# Side-chain replacements in a minibinder against a Fido domain

A tyrosine on a helix of the target, a Fido domain-containing protein from Bacillota, meets both helices of a 65-residue minibinder. It belongs to a largely helical site where nonpolar side chains mix with polar and charged ones. All structures and binding effects described here are computed, and none is measured.

Target sequence: MIYPSLEQIISDQAMIVQYTGGSPGIKDQKLLESAYYNPLQTFEGEELYPAIEEKFAVLCYGLGQNHSFQDGNKRIAVHTLTVGLEVNGIEITYTQQELIGLGLAIAQSQCSKDCILKWIEEHKKSI

Starting binder sequence: MTREEVVAAANARQDELRRRSEALIKAEIAARGGTLSDDDIMEVVFEIGKRVFIEVLNEIRAAAQ

This is the structural model for those sequences.
Amino acid sequence: MIYPSLEQIISDQAMIVQYTGGSPGIKDQKLLESAYYNPLQTFEGEELYPAIEEKFAVLCYGLGQNHSFQDGNKRIAVHTLTVGLEVNGIEITYTQQELIGLGLAIAQSQCSKDCILKWIEEHKKSI
Amino acid sequence: MTREEVVAAANARQDELRRRSEALIKAEIAARGGTLSDDDIMEVVFEIGKRVFIEVLNEIRAAAQ
Repeated sequence: MIYPSLEQIISDQAMIVQYTGGSPGIKDQKLLESAYYNPLQTFEGEELYPAIEEKFAVLCYGLGQNHSFQDGNKRIAVHTLTVGLEVNGIEITYTQQELIGLGLAIAQSQCSKDCILKWIEEHKKSI
Repeated sequence: MTREEVVAAANARQDELRRRSEALIKAEIAARGGTLSDDDIMEVVFEIGKRVFIEVLNEIRAAAQ
């Protein structure tokens, strides 16, 4: 599994807000690290989230909910989801409106991990 | 090369990733003549950032052979 570095996510947040509005930077380092490492947690030597889709859904949820960055938390959350899936060979298709809608639903507490997982499955390329 | 080593190698190239992405984003915006909506700009940024990252990962893997 390819898991993007924390530095890559921070750099992506800065680039996103540079072109789409907002301030770069970390508002809460501990919350950011919590969102980043949570998908990788083990319990009794077993991964809590064994599937790649689960790991990136949990990461996406944490980035979108924790308010870890100054701005762009929804944007970096859904961007990181699409990057993580694609670099691991999980191909999805979506419109920009569908992706923005997912980010909004996460921020409004209307879409948790299981909802994000369902969104991923609904947007996988068949064949 | 391990997956962690590939990610670490990509991380060491952050300045290159940023420069490649910015050049392509600016070129795409200029090519569209400045009539882009905020959503169009966001899509350009997302798709180019993802593409450049994947390209660099693939270059690192190819060089390790």

That tyrosine, Y19, lies against binder I25 and I29 in helix 1 and I41 and V45 in helix 2. Each mutant is compared with the parent sequence, meaning the best-ranked design up to that point.

## L17I

The helix 1 replacement L17I is predicted to be advantageous and enters the parent sequence. Leucine and isoleucine both only graze target Q8, so direct contact does not explain the gain. Elsewhere, binder Q14 trades its hydrogen bond to target Q8 for packing against E7, and binder F46 reaches target V78, which may reflect a subtle change in fit.

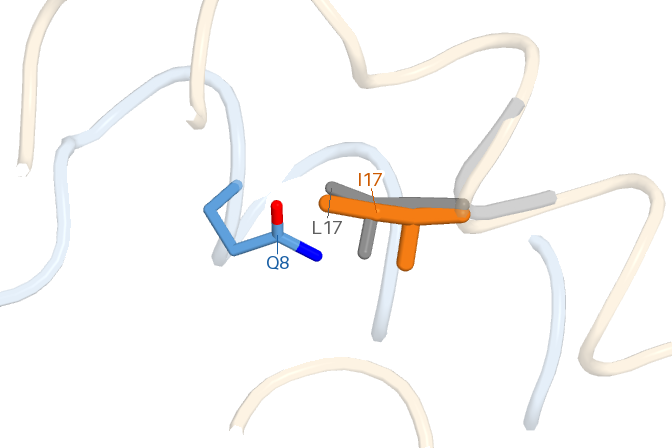
L17I beside target Q8, with the old side chain in gray, the new one in orange and the target residue in blue. In every panel, a dashed line is a polar contact in that particular model; the discussion ignores those that don't recur across predictions.

## M42H

In helix 2, M42H is predicted to weaken binding, so methionine stays. Histidine keeps the contacts with target T20, R75 and I100 and adds Q96, but binder F46 loses target V78. A rigid, polar ring may fit here less comfortably than a flexible methionine.

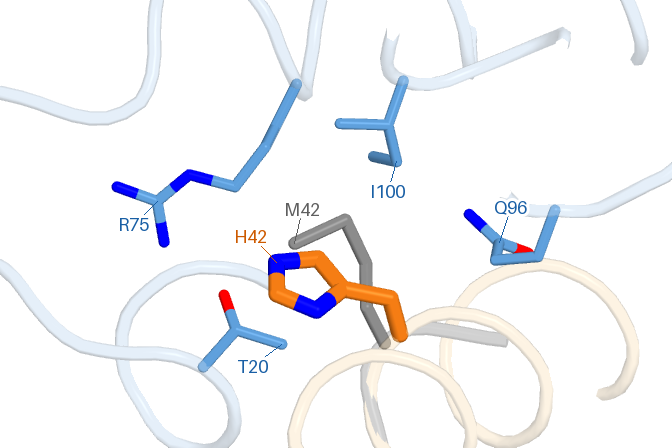
M42H among target T20, R75, Q96 and I100.

## S21A

S21A, in helix 1, is predicted to be tolerated but offers no advantage and is not kept. Alanine rests against target M15 as serine does, and binder K26 gains contact with target Y19. The serine hydroxyl appears dispensable beside this nonpolar neighbour.

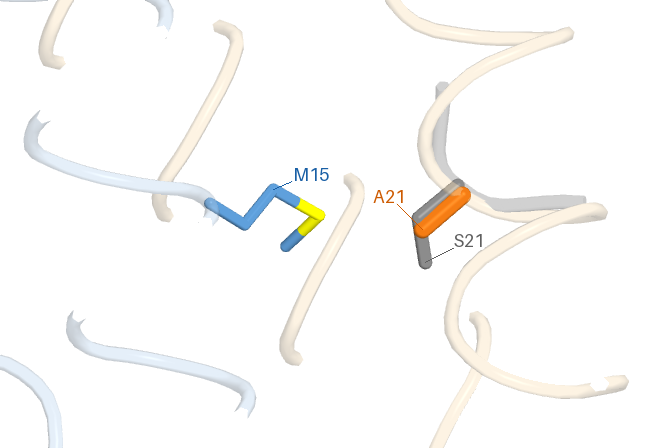
S21A next to target M15.

## E22L

Predicted affinity is far lower with E22L, and the parent sequence stands. The helix 1 glutamate only brushes target M15, Q18 and Y19, yet the leucine mutant cannot be placed reliably on the target. Such light contacts do not account for so large an effect.

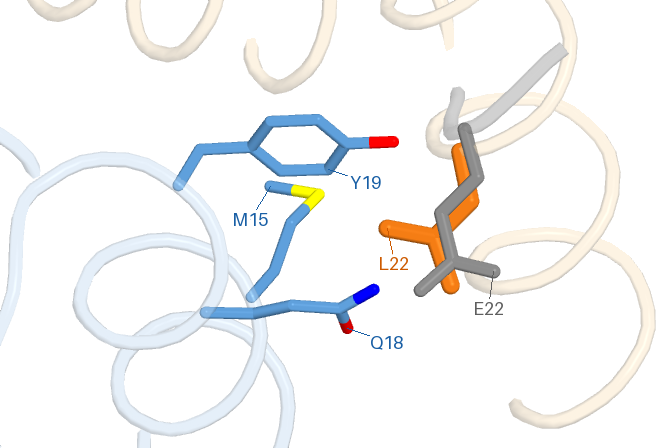
The E22L site with target M15, Q18 and Y19.

## E47Q

The helix 2 mutant E47Q ranks about level with the parent sequence and is set aside. Glutamate forms a hydrogen bond with target Y94, whereas glutamine finds no lasting partner. The bond seems to contribute little, perhaps because water can satisfy the same groups.

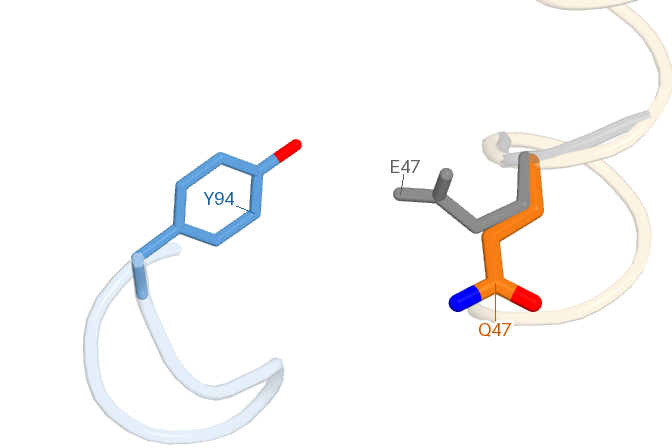
E47Q near target Y94.

## E43K+G49Y

The helix 2 pair E43K+G49Y is predicted to be severely damaging and is rejected. In the parent sequence, E43 lies against target Q96 and G49 scarcely meets target M15; the mutant has no dependable modelled complex. A tyrosine ring may be too large for the space above the glycine, but the charge reversal at position 43 could also contribute.

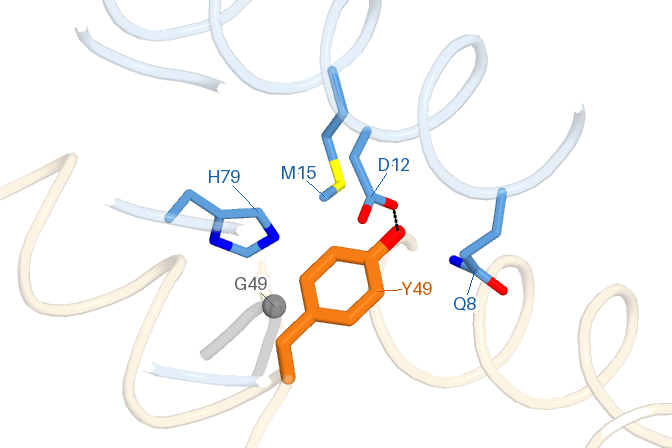
The G49Y site with target Q8, D12, M15 and H79.

## M42T+G49I

M42T+G49I leaves predicted affinity about the same, and neither replacement is retained. Threonine keeps target T20 but gives up R75 and I100, while isoleucine reaches target D12, M15 and H79. Nearby packing also shifts, with binder I25 losing target M15 and binder V45 gaining target T20. Position 49 can therefore hold a side chain in this setting, and its new contacts may offset those lost at position 42.

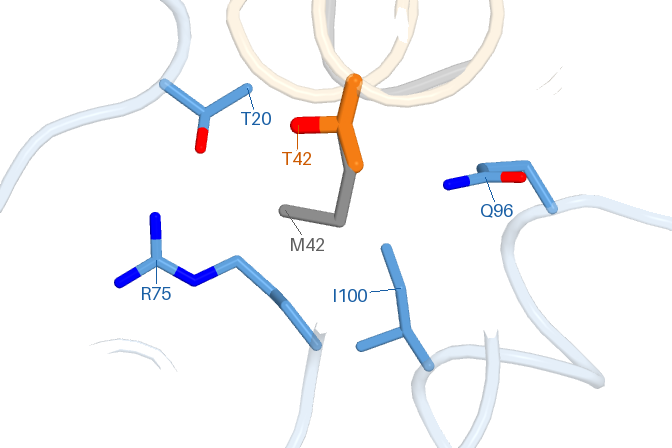
M42T with target T20, R75, Q96 and I100.

## K26S+E43S

With a serine placed in each helix, K26S+E43S is predicted to be tolerated, without displacing the parent sequence. Position 26 remains at the fringe of target Y19, and S43 still meets target Q96. Binder K50 loses its hydrogen bond to target Y94, again suggesting that bonds to this loop tyrosine count for little.

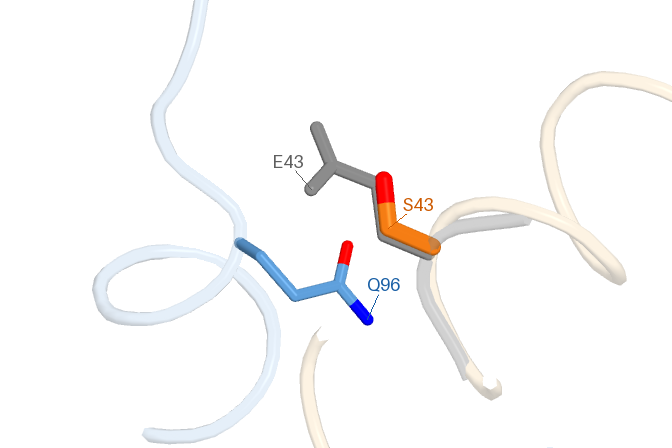
E43S alongside target Q96.

## I17V+K50I

I17V+K50I is expected to reduce affinity sharply and is discarded. No reliable bound arrangement emerges for this mutant. In the parent sequence, I17 hardly reaches target Q8, whereas K50, in helix 2, lies against target V83, forms a salt bridge with E86 and hydrogen-bonds to Y94. Isoleucine can make neither polar interaction, so losing the lysine is the likelier cause, although the replacements are not tested separately.

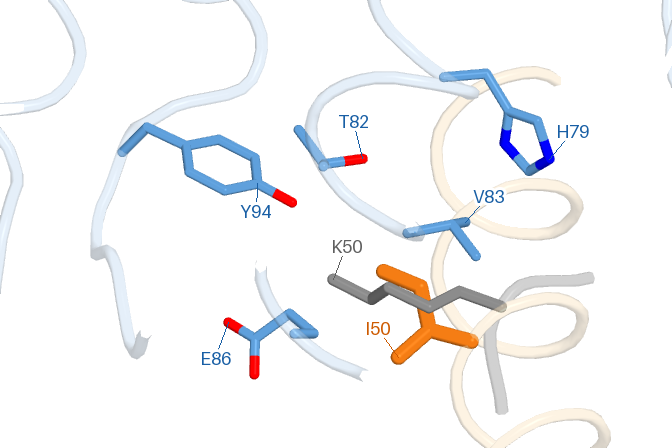
The K50I site with target H79, T82, V83, E86 and Y94.

## Q14R+K26D

The helix 1 pair Q14R+K26D is predicted to strengthen binding, and both replacements join L17I in the parent sequence. Arginine keeps the contact with target E7 and loses S11; its charge may suit the glutamate, though no salt bridge is modelled. Where lysine only skims target Y19, aspartate forms a hydrogen bond to it, and a backbone hydrogen bond also appears between binder E22 and Y19. Better polar pairing around the tyrosine is a plausible explanation, but neither replacement can be credited alone.

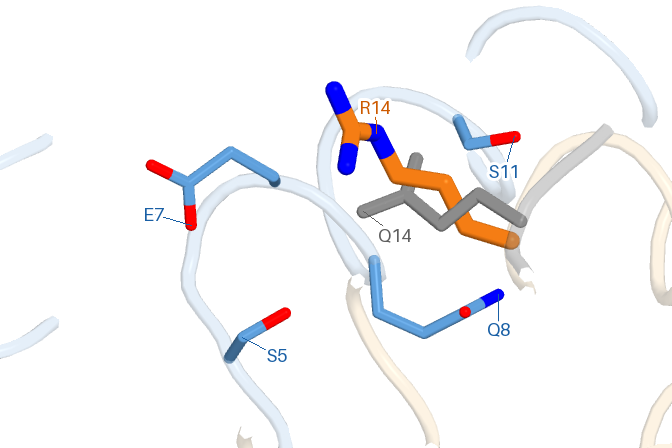
Q14R among target S5, E7, Q8 and S11.

## E47W

E47W makes no appreciable difference to predicted affinity and is not adopted. The hydrogen bond to target Y94 disappears, and tryptophan makes no persistent contact in its place. Together with E47Q, this suggests a permissive position where extra bulk earns nothing.

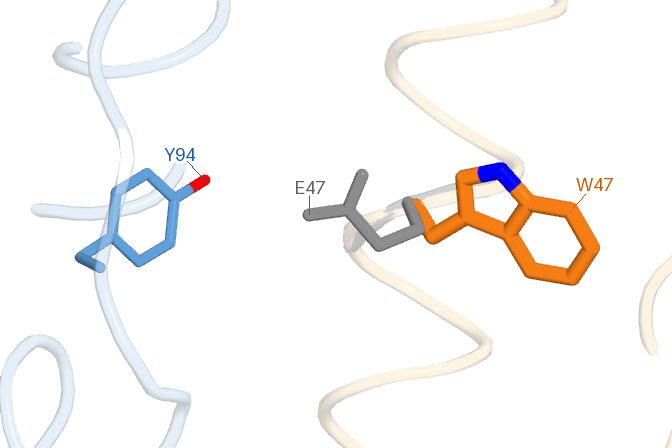
E47W near target Y94.

## R18M+L57Y

The R18M+L57Y mutant ranks worse and is dropped. In helix 1, R18 lies against target A14 and M15 and hydrogen-bonds to Q18, whereas methionine touches S11 and M15 without that bond. In helix 2, tyrosine retains leucine's contact with target V87 and adds I2. However, binder R3 loses target I2, and binder E22 and I25 lose target M15. Either the missing hydrogen bond or the disturbed packing could be responsible.

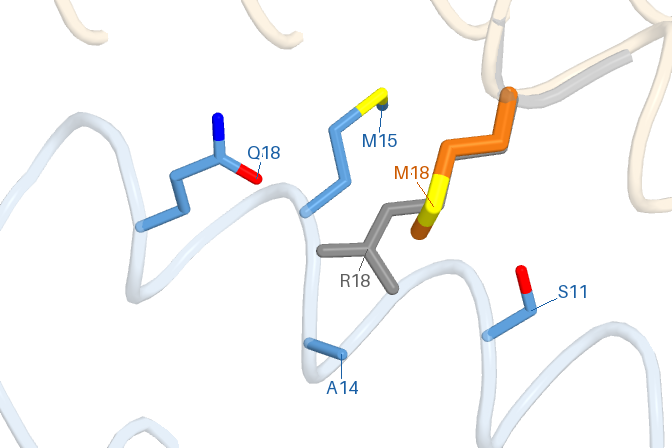
R18M with target S11, A14, M15 and Q18.

## F46Y+L57G

Predicted affinity is lower for the helix 2 pair F46Y+L57G, leaving the parent sequence unchanged. Tyrosine keeps phenylalanine's contacts with target R75, V78, H79 and L99 and hydrogen-bonds to the R75 backbone, but loses I16. Glycine gives up target V87, and binder R3 and V6 lose their contacts at the target's N terminus. Glycine both removes nonpolar surface and tends to destabilize helices, making it a plausible source of the decline.

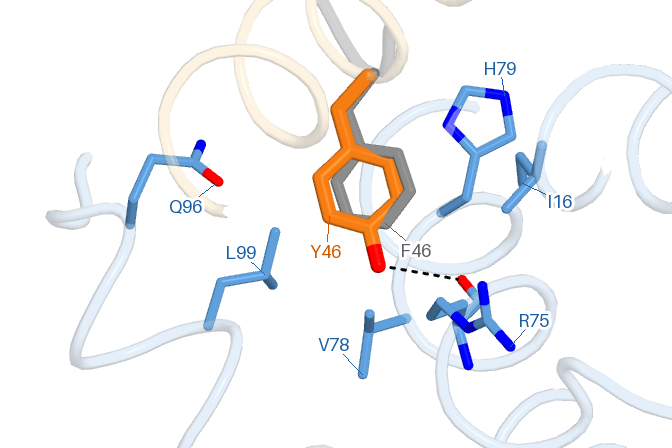
F46Y, from the double mutant, with target I16, R75, V78, H79, Q96 and L99.

## F46Q

F46Q is predicted to be tolerated, with no gain, so phenylalanine remains. Glutamine loses target I16, R75 and V78, keeps H79 and L99, and forms hydrogen bonds to H79 and T82. This part of the target offers polar partners as well as nonpolar ones, and the new bonds may compensate for the missing ring.

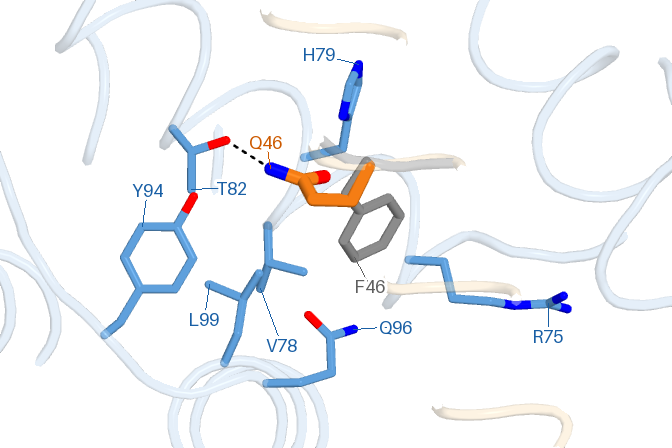
F46Q among target R75, V78, H79, T82, Y94, Q96 and L99.

## F46Y

On its own, F46Y ranks about the same as the parent sequence and is not carried forward. Tyrosine preserves all the phenylalanine contacts, including target I16, and its hydrogen bond to the R75 backbone brings no evident benefit. The decline of F46Y+L57G therefore probably arises from L57G, alone or in combination with the tyrosine.

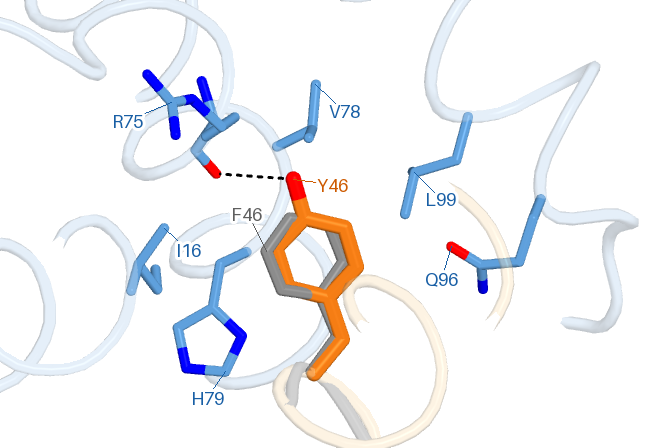
The single replacement F46Y with target I16, R75, V78, H79, Q96 and L99.

## I17Q+F53Q

I17Q+F53Q is predicted to be damaging and is not kept. Position 17 stays peripheral, just grazing target Q8 and D12. In helix 2, F53 spans target P4, Q8, V83 and V87, whereas glutamine retains only Q8 and V83, and binder I54 also loses target V87. Poorer coverage of this nonpolar patch is the likely reason, although an effect of I17Q cannot be excluded.

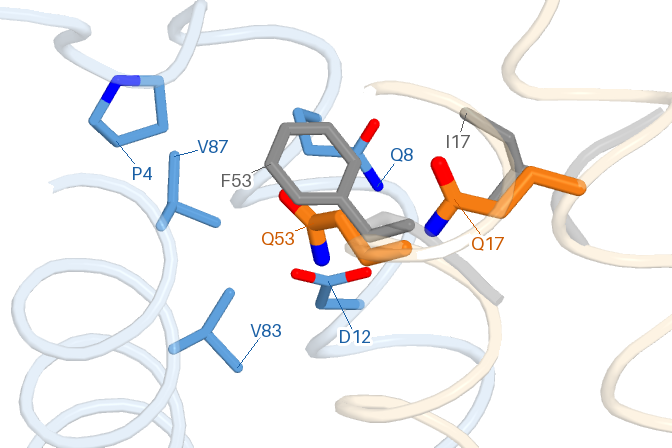
F53Q and I17Q with target P4, Q8, D12, V83 and V87.

## Q14R+L17I+K26D

The best design of the series carries Q14R+L17I+K26D. It ranks far better than the starting binder, and its interface is predicted with confidence.

Final binder sequence: MTREEVVAAANARRDEIRRRSEALIDAEIAARGGTLSDDDIMEVVFEIGKRVFIEVLNEIRAAAQ

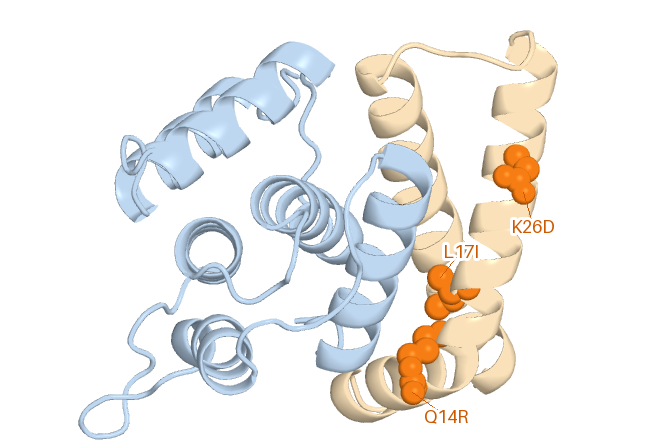
The whole final complex, with the target in pale blue, the binder in pale orange and side chains that differ from the start as orange spheres.

Along binder helix 1, the predictions favor nonpolar packing from I25 and I29 around target Y19, supported by polar partners. These include aspartate at position 26 facing Y19 and arginine at 14 facing target E7, which are favored as a pair. Isoleucine is preferred to leucine at 17, and the predictions support keeping E22 and probably R18, which hydrogen-bonds to target Q18.

Along helix 2, they favor methionine at 42 against target T20, R75 and I100. Evidence from double mutants points to lysine at 50 opposite target E86, and to large nonpolar side chains at 53 and 57 over target V87. Position 46 accepts an aromatic ring or a hydrogen-bonding glutamine, while positions 21 and 47 tolerate the replacements tried.

The predictions argue against leucine at 22 and histidine at 42. Less certainly, because the replacements come in pairs, they also disfavor tyrosine at 49 alongside lysine at 43, removing the charge at 50, and stripping nonpolar surface from 53 or 57.